A nanobody against a CdiI-type immunity protein, followed mutant by mutant

The target is a CdiI immunity protein domain-containing protein from Nocardiopsaceae, a family of bacteria. Proteins of the CdiI type protect bacteria from the toxins that neighbouring cells deliver on contact.

Target sequence: MTESLRGVYELQGMFHQDWDLDYESWDEVIEDFARSRSAYASAAVTELANMAEQWSEKRIRKEIRVIVTQKEAAKLPQPRWKNAALTLRERIIAAQRNYGHWSTD

The binder is a nanobody, a single antibody domain that reaches its target mainly through three loops, CDR1, CDR2 and CDR3. Residues are numbered sequentially along each chain as shown.

Starting nanobody: QVQLVESGGGLVQPGGSLRLSCAASGSISNILLMGWYRQAPGEQRESVASMTISGFINYADSVKGRFTISRDNAKNTVALQMNSLKPEDTAVYYCHARWRDGRIREHYWGQGTQVTVSS

Here is the predicted structure of the unmutated complex.
Amino acid sequence: MTESLRGVYELQGMFHQDWDLDYESWDEVIEDFARSRSAYASAAVTELANMAEQWSEKRIRKEIRVIVTQKEAAKLPQPRWKNAALTLRERIIAAQRNYGHWSTD
Amino acid sequence: QVQLVESGGGLVQPGGSLRLSCAASGSISNILLMGWYRQAPGEQRESVASMTISGFINYADSVKGRFTISRDNAKNTVALQMNSLKPEDTAVYYCHARWRDGRIREHYWGQGTQVTVSS
Repeated sequence: MTESLRGVYELQGMFHQDWDLDYESWDEVIEDFARSRSAYASAAVTELANMAEQWSEKRIRKEIRVIVTQKEAAKLPQPRWKNAALTLRERIIAAQRNYGHWSTD
Repeated sequence: QVQLVESGGGLVQPGGSLRLSCAASGSISNILLMGWYRQAPGEQRESVASMTISGFINYADSVKGRFTISRDNAKNTVALQMNSLKPEDTAVYYCHARWRDGRIREHYWGQGTQVTVSS
């Protein structure tokens, strides 16, 4: 299994210093990521599952703290960074299910 | 494009309720998020509530617990239930949509509907 973080790094790049000039919310960034960068979104889903299963809390925090802030992670149950990775993964999957359709049945 | 049509504004006493509705038409499959902004005279337009196509919701702190955003997926409609209204909620409320198609990114706005909270 490749330990590439190409999906996570693509998402991280969307959250640079000025991201909120172009996006209304964190949730909009995730929706856009899943829709406009779908191969990277699929990679991130796999990478985050592996991180939650195999990595230490410290290592996970290092790689995703730009995406999931310390303040948001502090709201999660312990182990916080494993749960942050899993929560982020679930949000990406939810965004993938609604492939560009506002009206869903 | 996208057309947004609001309804439901009006005059209400403090503590009262109103329900705003917004219907979207046109190229709606590219909408990532719908929501509500408001603007009081002499102030900047501010976000009130938003919902992504996946159903994730964000509220301004000033309205949490009092306002509820919801949607009717079959009719491409979002609604804002506004309870426990206060004079400071007086503003023009605008329906808003974020729309994306590849590199093309747009904001769409409704015409606005006046909400006045006064005794």

Structures and outcomes alike are computed here; nobody has measured any of them.

The site on the target has two characters. One is acidic: Asp22, Glu24, Asp27, Glu28, Glu31 and Asp32 lie along a helix and the loop beside it. The other is a loop around the target's Trp102, a large aromatic surface. In the starting model, the binder's CDR3 arginines, Arg98, Arg100 and Arg105, face the acids, CDR2 lies over Asp27 and Glu31, and Ile31, Met34 and Ile53 pack against Trp102. Each mutant below is built from the current lead and replaces it only if the prediction improves.

The first mutant carries tyrosine in place of Asn58, in CDR2, and tyrosine in place of Arg100, in CDR3. The modelled interface deteriorates greatly. In the lead, Asn58 hydrogen-bonds to the target's Asp27, while Arg100 forms salt bridges with Glu28 and Asp32. The mutant has no reliable modelled placement, so its new contacts cannot be read. A likely reason is that tyrosine brings no positive charge to answer the acids around position 100.

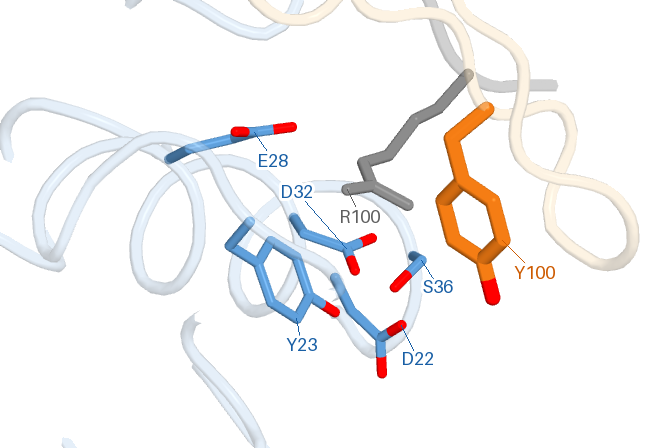
Tyrosine (orange) in place of the binder's Arg100 (gray), with target residues Asp22, Tyr23, Glu28, Asp32 and Ser36 in blue. These views use one predicted model apiece and draw its polar contacts as dashes; only those that persist from model to model count as bonds in the text.

The next mutant combines tyrosine in place of Leu32 in CDR1, leucine in place of Ile53 in CDR2, and isoleucine in place of Arg98 in CDR3. The predicted effect is strongly negative. Leu32 packs on the target's Asp32 and Arg35, Ile53 on Asn98 and Trp102, and Arg98 makes a salt bridge with Glu28. The prediction offers no dependable view of the replacements. Losing the charge of Arg98 probably hurts, though the three substitutions cannot be separated.

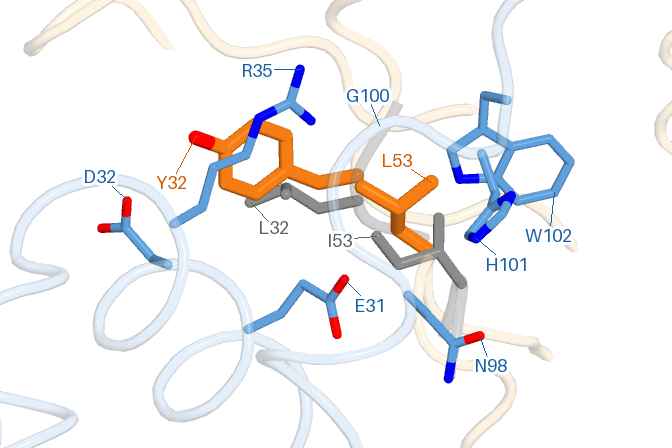
Leucine in place of Ile53 and tyrosine in place of Leu32, near target residues Asp32, Arg35 and Trp102.

Another mutant has methionine in place of Ile28, in CDR1, and tyrosine in place of Thr52, in CDR2. The modelled interface improves, and this mutant becomes the current lead. Ile28 only grazed the target's Trp102, whereas Met28 packs on Trp102 and Ser103. Thr52 touched Asp27 and Glu31; Tyr52 packs on Asp27, Glu28 and Glu31, and its side chain hydrogen-bonds to Ser25 and to the backbone of Glu28. Some contacts with Ala94 are lost elsewhere in CDR2. The larger side chains plausibly cover more of the target, but the gain belongs to the pair.

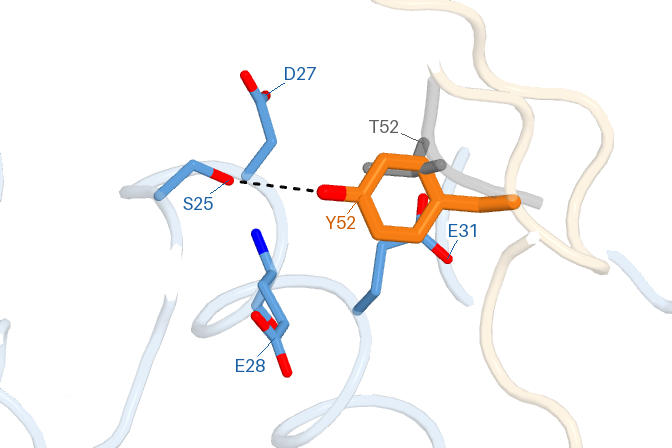
Tyrosine in place of Thr52, beside target residues Ser25, Asp27, Glu28 and Glu31.

Leucine in place of Ser54, in CDR2, is tried together with histidine in place of Arg100, in CDR3. The predicted effect is strongly negative. Ser54 hydrogen-bonds to the target's Glu31 and packs on Ala95, and Arg100 bridges to Glu28 and Asp32. No trustworthy pose shows what replaces these contacts. Leucine cannot hydrogen-bond through its side chain, and histidine is at best weakly charged, so both changes probably suit the acidic helix less well.

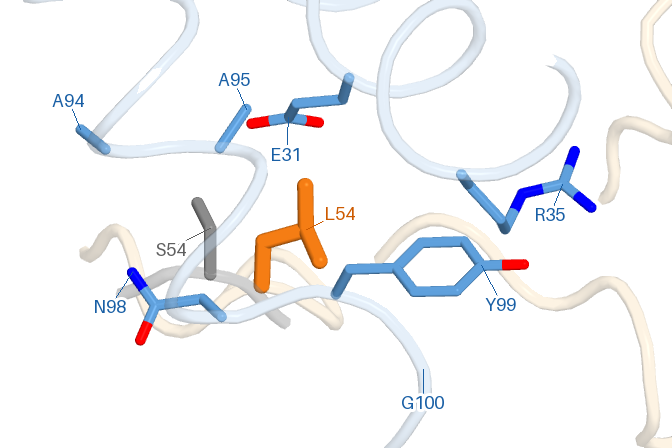
Leucine in place of Ser54, near target residues Glu31, Ala94 and Ala95.

The following mutant places histidine at Tyr52, in CDR2, and serine at Arg105, in CDR3. The modelled interface deteriorates greatly. Tyr52 spans the target's Ser25, Asp27, Glu28 and Glu31, and Arg105 hydrogen-bonds to Tyr23. The mutant's own contacts remain unresolved. Histidine's smaller ring probably covers less of the helix than tyrosine's, but the loss of Arg105 may contribute.

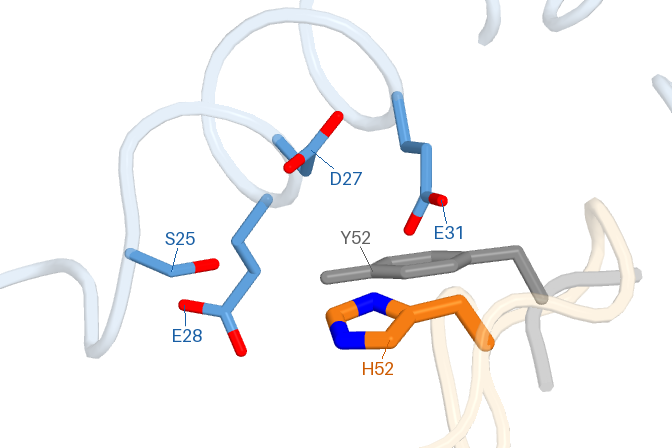
Histidine in place of Tyr52, with target residues Ser25, Asp27, Glu28 and Glu31.

Histidine in place of Tyr52 returns in a mutant that also has leucine in place of Ile53, beside it in CDR2, and lysine in place of Arg98, in CDR3. The predicted effect is again strongly negative. In the current lead, Ile53 packs on the target's Arg35, Gly100 and Trp102, and Arg98 pairs with Glu28 while its side chain hydrogen-bonds to the backbone of Asp22. The replacements have no firm modelled position. Lysine keeps the positive charge, so charge alone does not explain the result.

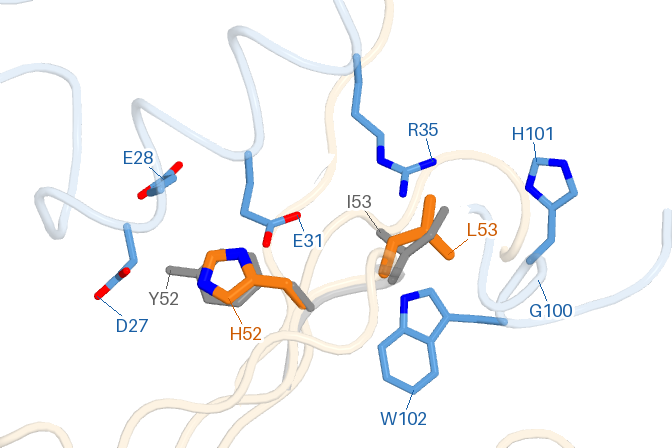
Leucine in place of Ile53 and histidine in place of Tyr52, laid onto the earlier design's pose, near target residues Asp27, Glu28, Glu31 and Trp102.

Two more CDR2 substitutions come together: glutamate in place of Tyr52 and histidine in place of Phe56. The modelled interface deteriorates greatly. Tyr52 lies against three acids of the target, and Phe56 packs on Asp27 and Arg91. The mutant's placement is too uncertain to give new contacts. Glutamate's negative charge would probably be repelled by Asp27, Glu28 and Glu31.

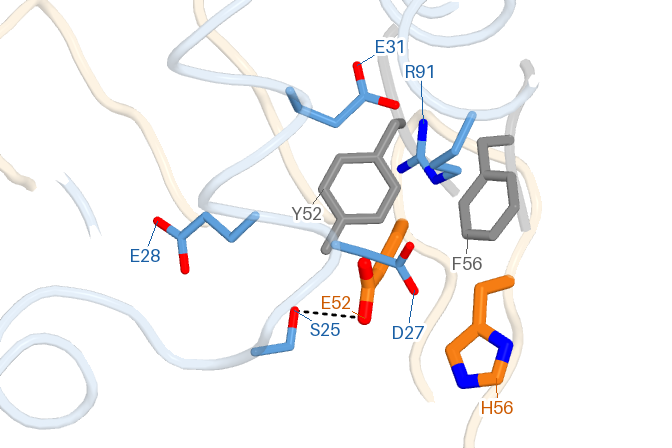
Glutamate in place of Tyr52 and histidine in place of Phe56, near target residues Asp27, Glu28, Glu31 and Arg91.

Next, alanine replaces Ser54, in CDR2, and tyrosine replaces Arg98, in CDR3. The predicted effect is strongly negative. Ser54 supplies a hydrogen bond to the target's Glu31, and Arg98 a salt bridge to Glu28. The model gives no firm account of what follows. Alanine is small enough to fit where serine did, which suggests that the lost polar and charged contacts matter more than bulk.

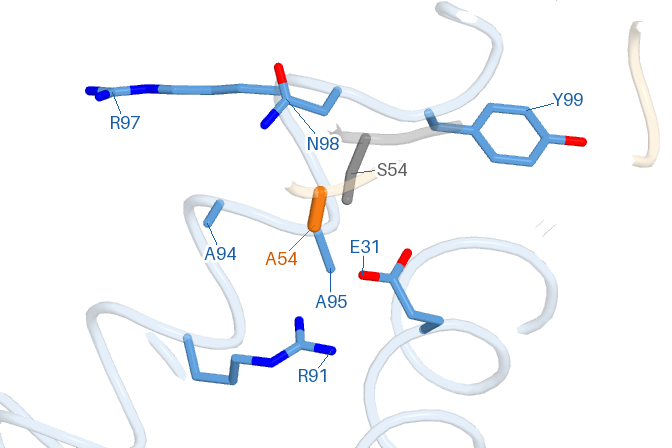
Alanine in place of Ser54, near target residues Glu31, Ala94 and Ala95.

A further mutant has valine in place of Ile53, in CDR2, and arginine in place of His107, in CDR3. The modelled interface improves, and the pair is carried forward. Ile53 packed on the target's Arg35, Gly100 and Trp102 and shared a backbone hydrogen bond with Tyr99; Val53 packs on Arg35 and His101. His107 touched Glu24, whereas the side chain of Arg107 hydrogen-bonds to the backbone of Asp22. Tyr52 loses its packing on Asp27. Position 53 appears to give up contacts, so the arginine, placed among acids, may account for the benefit, though nothing isolates it.

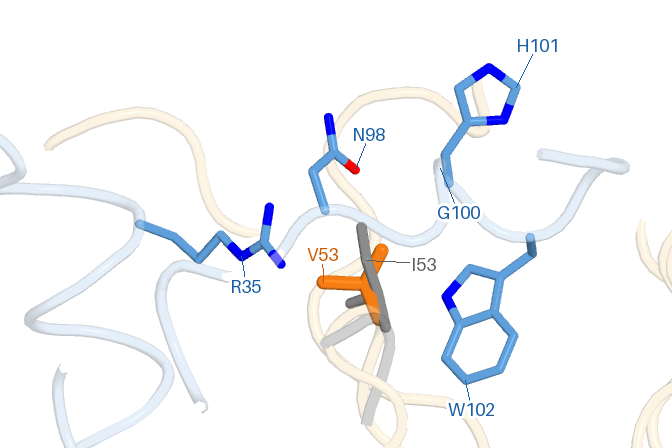
Valine in place of Ile53, with target residues Arg35, Gly100, His101 and Trp102.

Valine in place of Leu32 and glutamine in place of Leu33, both in CDR1, are joined by leucine in place of Phe56, in CDR2. The modelled interface deteriorates greatly. Leu32 packs on the target's Glu28, Glu31 and Asp32, Leu33 on Glu28, and Phe56 on Asp27 and Arg91. Where the new side chains settle is unclear. Valine is shorter than leucine, and leucine lacks phenylalanine's flat ring, so reduced coverage is a plausible cause.

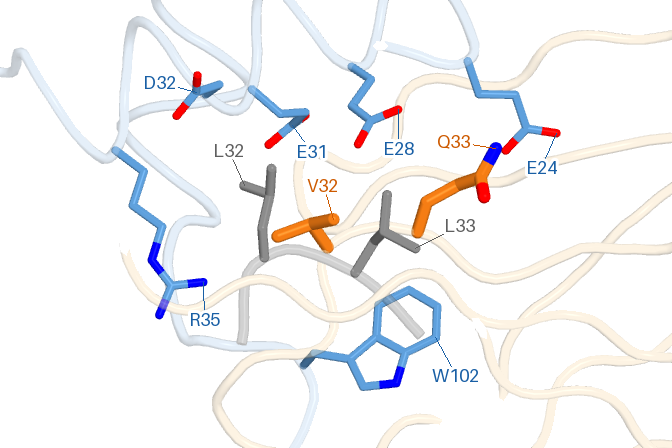
Valine in place of Leu32 and glutamine in place of Leu33, near target residues Glu24, Glu28, Glu31 and Asp32.

In CDR2, leucine then replaces Met51 and methionine replaces Ser54. The predicted effect is strongly negative. Met51 packs on the target's Trp102, and Ser54 holds Glu31 by a hydrogen bond while resting on Ala95. The mutant yields no pose firm enough to compare. Methionine cannot supply serine's hydroxyl, which may be the main loss, since leucine at position 51 is a milder change.

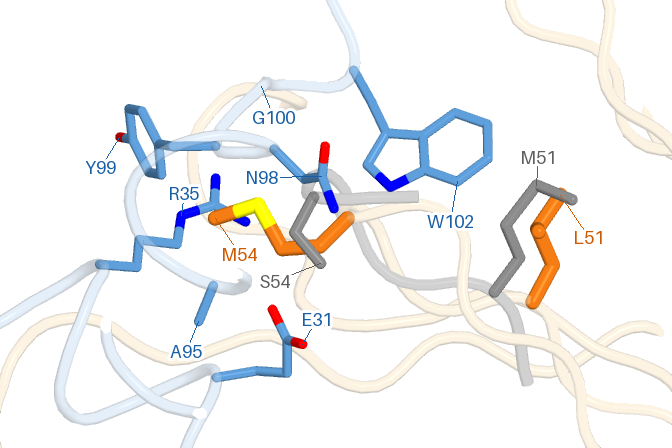
Methionine in place of Ser54 and leucine in place of Met51, near target residues Glu31, Ala95 and Trp102.

Three substitutions follow: valine in place of Ile31 and valine in place of Leu33, in CDR1, with serine in place of Arg105, in CDR3. The modelled interface improves, and all three enter the current lead. Val31 still packs on the target's Trp102 and adds a hydrogen bond from its own backbone to that residue. Val33 loses Leu33's contact with Glu28, and Ser105 exchanges a salt bridge with Asp22 for a hydrogen bond. Elsewhere, Tyr52 packs on Asp27 again and His96 engages Glu24. These contacts are mixed and do not show which substitution helps.

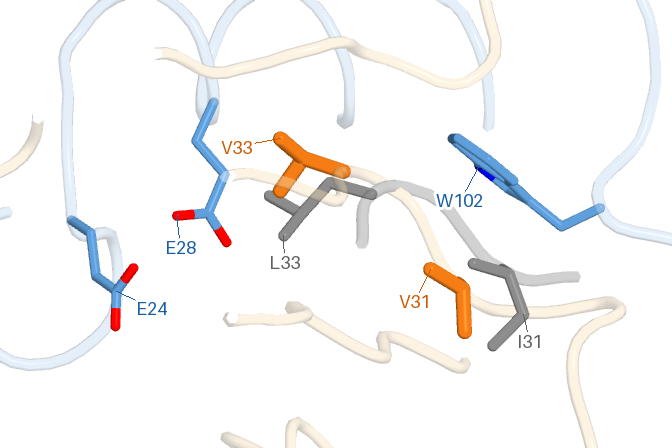
Valine in place of Ile31 and valine in place of Leu33, with target residues Glu24, Glu28 and Trp102.

Lysine in place of Tyr52, in CDR2, is paired with isoleucine in place of Ser105, in CDR3. The predicted effect is strongly negative. Tyr52 packs on the target's Asp27, Glu28 and Glu31, and Ser105 hydrogen-bonds to Asp22. No reliable contacts can be assigned to the mutant. Lysine's charge should suit the acids, so the loss of tyrosine's aromatic ring may weigh more, although isoleucine also removes a polar contact.

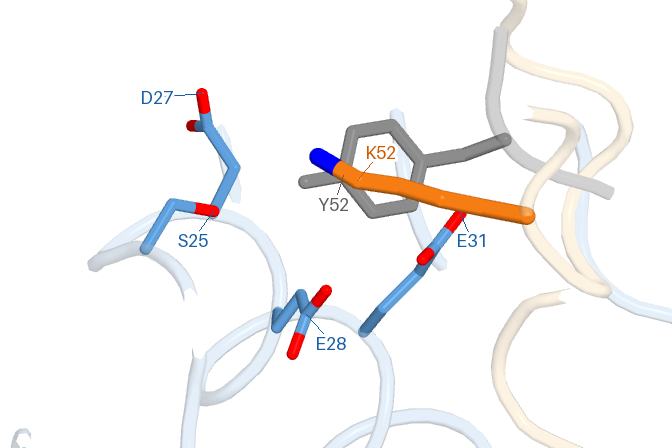
Lysine in place of Tyr52, beside target residues Ser25, Asp27, Glu28 and Glu31.

Serine in place of Gly26, in CDR1, is combined with histidine in place of Phe56, in CDR2, and glutamine in place of Arg100, in CDR3. The modelled interface deteriorates, plainly but less severely than in many mutants above. Gly26 made only a marginal contact, and Ser26 makes none that lasts. His56 keeps the packing on the target's Asp27 and Arg91 and adds a hydrogen bond to Asp27. Arg100, however, bridged to Asp22, Glu28 and Asp32, while Gln100 keeps only a hydrogen bond to Asp32. The missing charge is the likeliest reason.

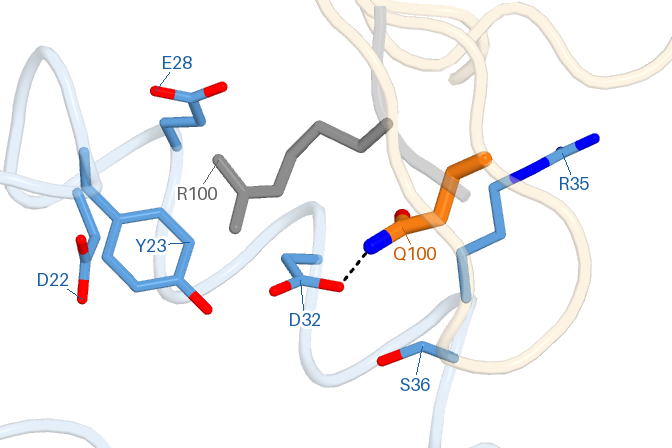
Glutamine in place of Arg100, with target residues Asp22, Tyr23, Glu28 and Asp32.

Isoleucine in place of Val53 and tryptophan in place of Phe56 are both CDR2 substitutions. The predicted effect is essentially neutral, so the current lead stays. Val53 packs on the target's Trp102, while Ile53 only brushes several residues there. Trp56 hydrogen-bonds to Asp27 and packs on Arg91 and Ala94, but Tyr52 loses its hydrogen bond to the backbone of Glu28. Gains and losses may roughly cancel.

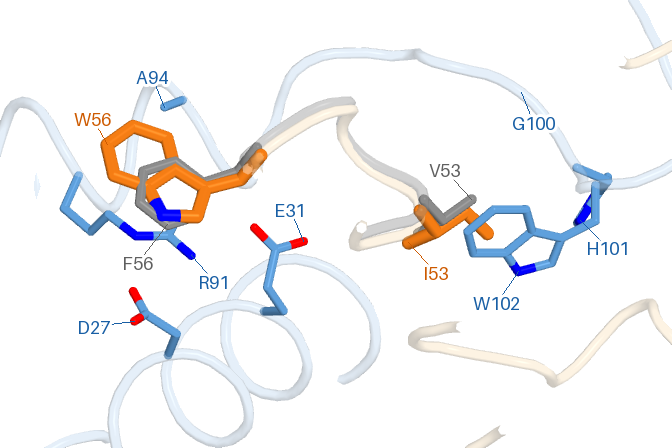
Isoleucine in place of Val53 and tryptophan in place of Phe56, near target residues Asp27, Arg91, Ala94 and Trp102.

In CDR1, tyrosine replaces Asn30 and threonine replaces Leu32. The modelled interface deteriorates greatly. Asn30 scarcely met the target's Arg35, and Tyr30 finds no lasting contact. Leu32 packed on Glu28, Glu31 and Asp32; Thr32 merely grazes Arg35 and Trp102. Arg98 gains a salt bridge with Glu24, but Arg100 loses its bridge to Asp32. Threonine's smaller, more polar side chain probably fills the space less well.

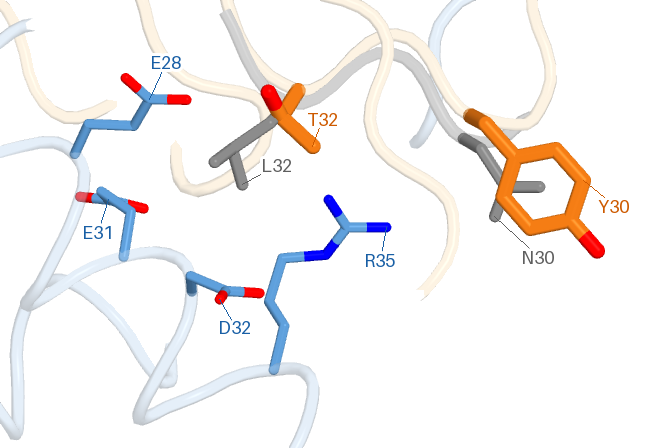
Threonine in place of Leu32 and tyrosine in place of Asn30, with target residues Glu28, Glu31, Asp32 and Arg35.

The trials end here, and the current lead is the best design overall. It carries Met28, Val31, Val33, Tyr52, Val53, Ser105 and Arg107, and its modelled interface is a large improvement on the starting one.

Final nanobody: QVQLVESGGGLVQPGGSLRLSCAASGSMSNVLVMGWYRQAPGEQRESVASMYVSGFINYADSVKGRFTISRDNAKNTVALQMNSLKPEDTAVYYCHARWRDGRISERYWGQGTQVTVSS

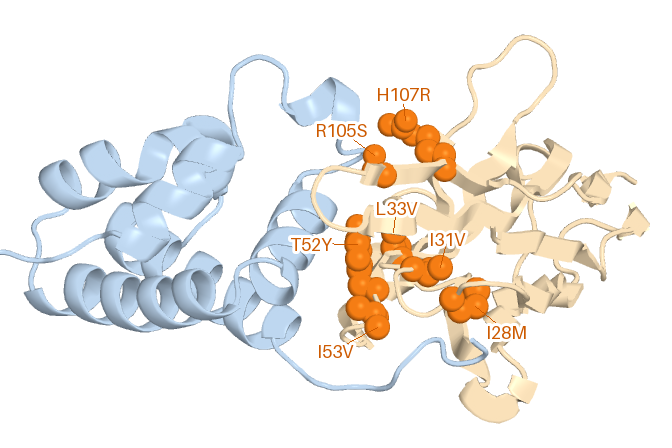
The whole modelled complex, target in pale blue and binder in pale orange, with the side chains that differ from the start as orange spheres.

What this target wants, as far as the predictions show, is positive charge from CDR3 against its acids and a close-fitting surface from CDR1 and CDR2. The predictions favor arginine at binder positions 98 and 100: every replacement tried there, even lysine at 98, belongs to a mutant that does worse. Arginine at 107 also looks favorable, whereas position 105 accepts serine in the best design. At position 52 they favor tyrosine, which lies over Asp27, Glu28 and Glu31; histidine, glutamate and lysine all appear in failed combinations. Serine at 54, small and able to hydrogen-bond to Glu31, is favored over alanine, leucine and methionine, and leucine at 32 over tyrosine, valine and threonine. Around Trp102, modest hydrophobic side chains serve at 28, 31 and 53, with valine and isoleucine nearly interchangeable at 53. An aromatic residue seems to suit position 56, where tryptophan does about as well as phenylalanine. The main things to avoid are removing the arginines that face the acids, adding negative charge beside them, and trading Ser54 for a greasy side chain. Because every mutant combines substitutions, these remain predicted preferences, not the proven effects of single residues.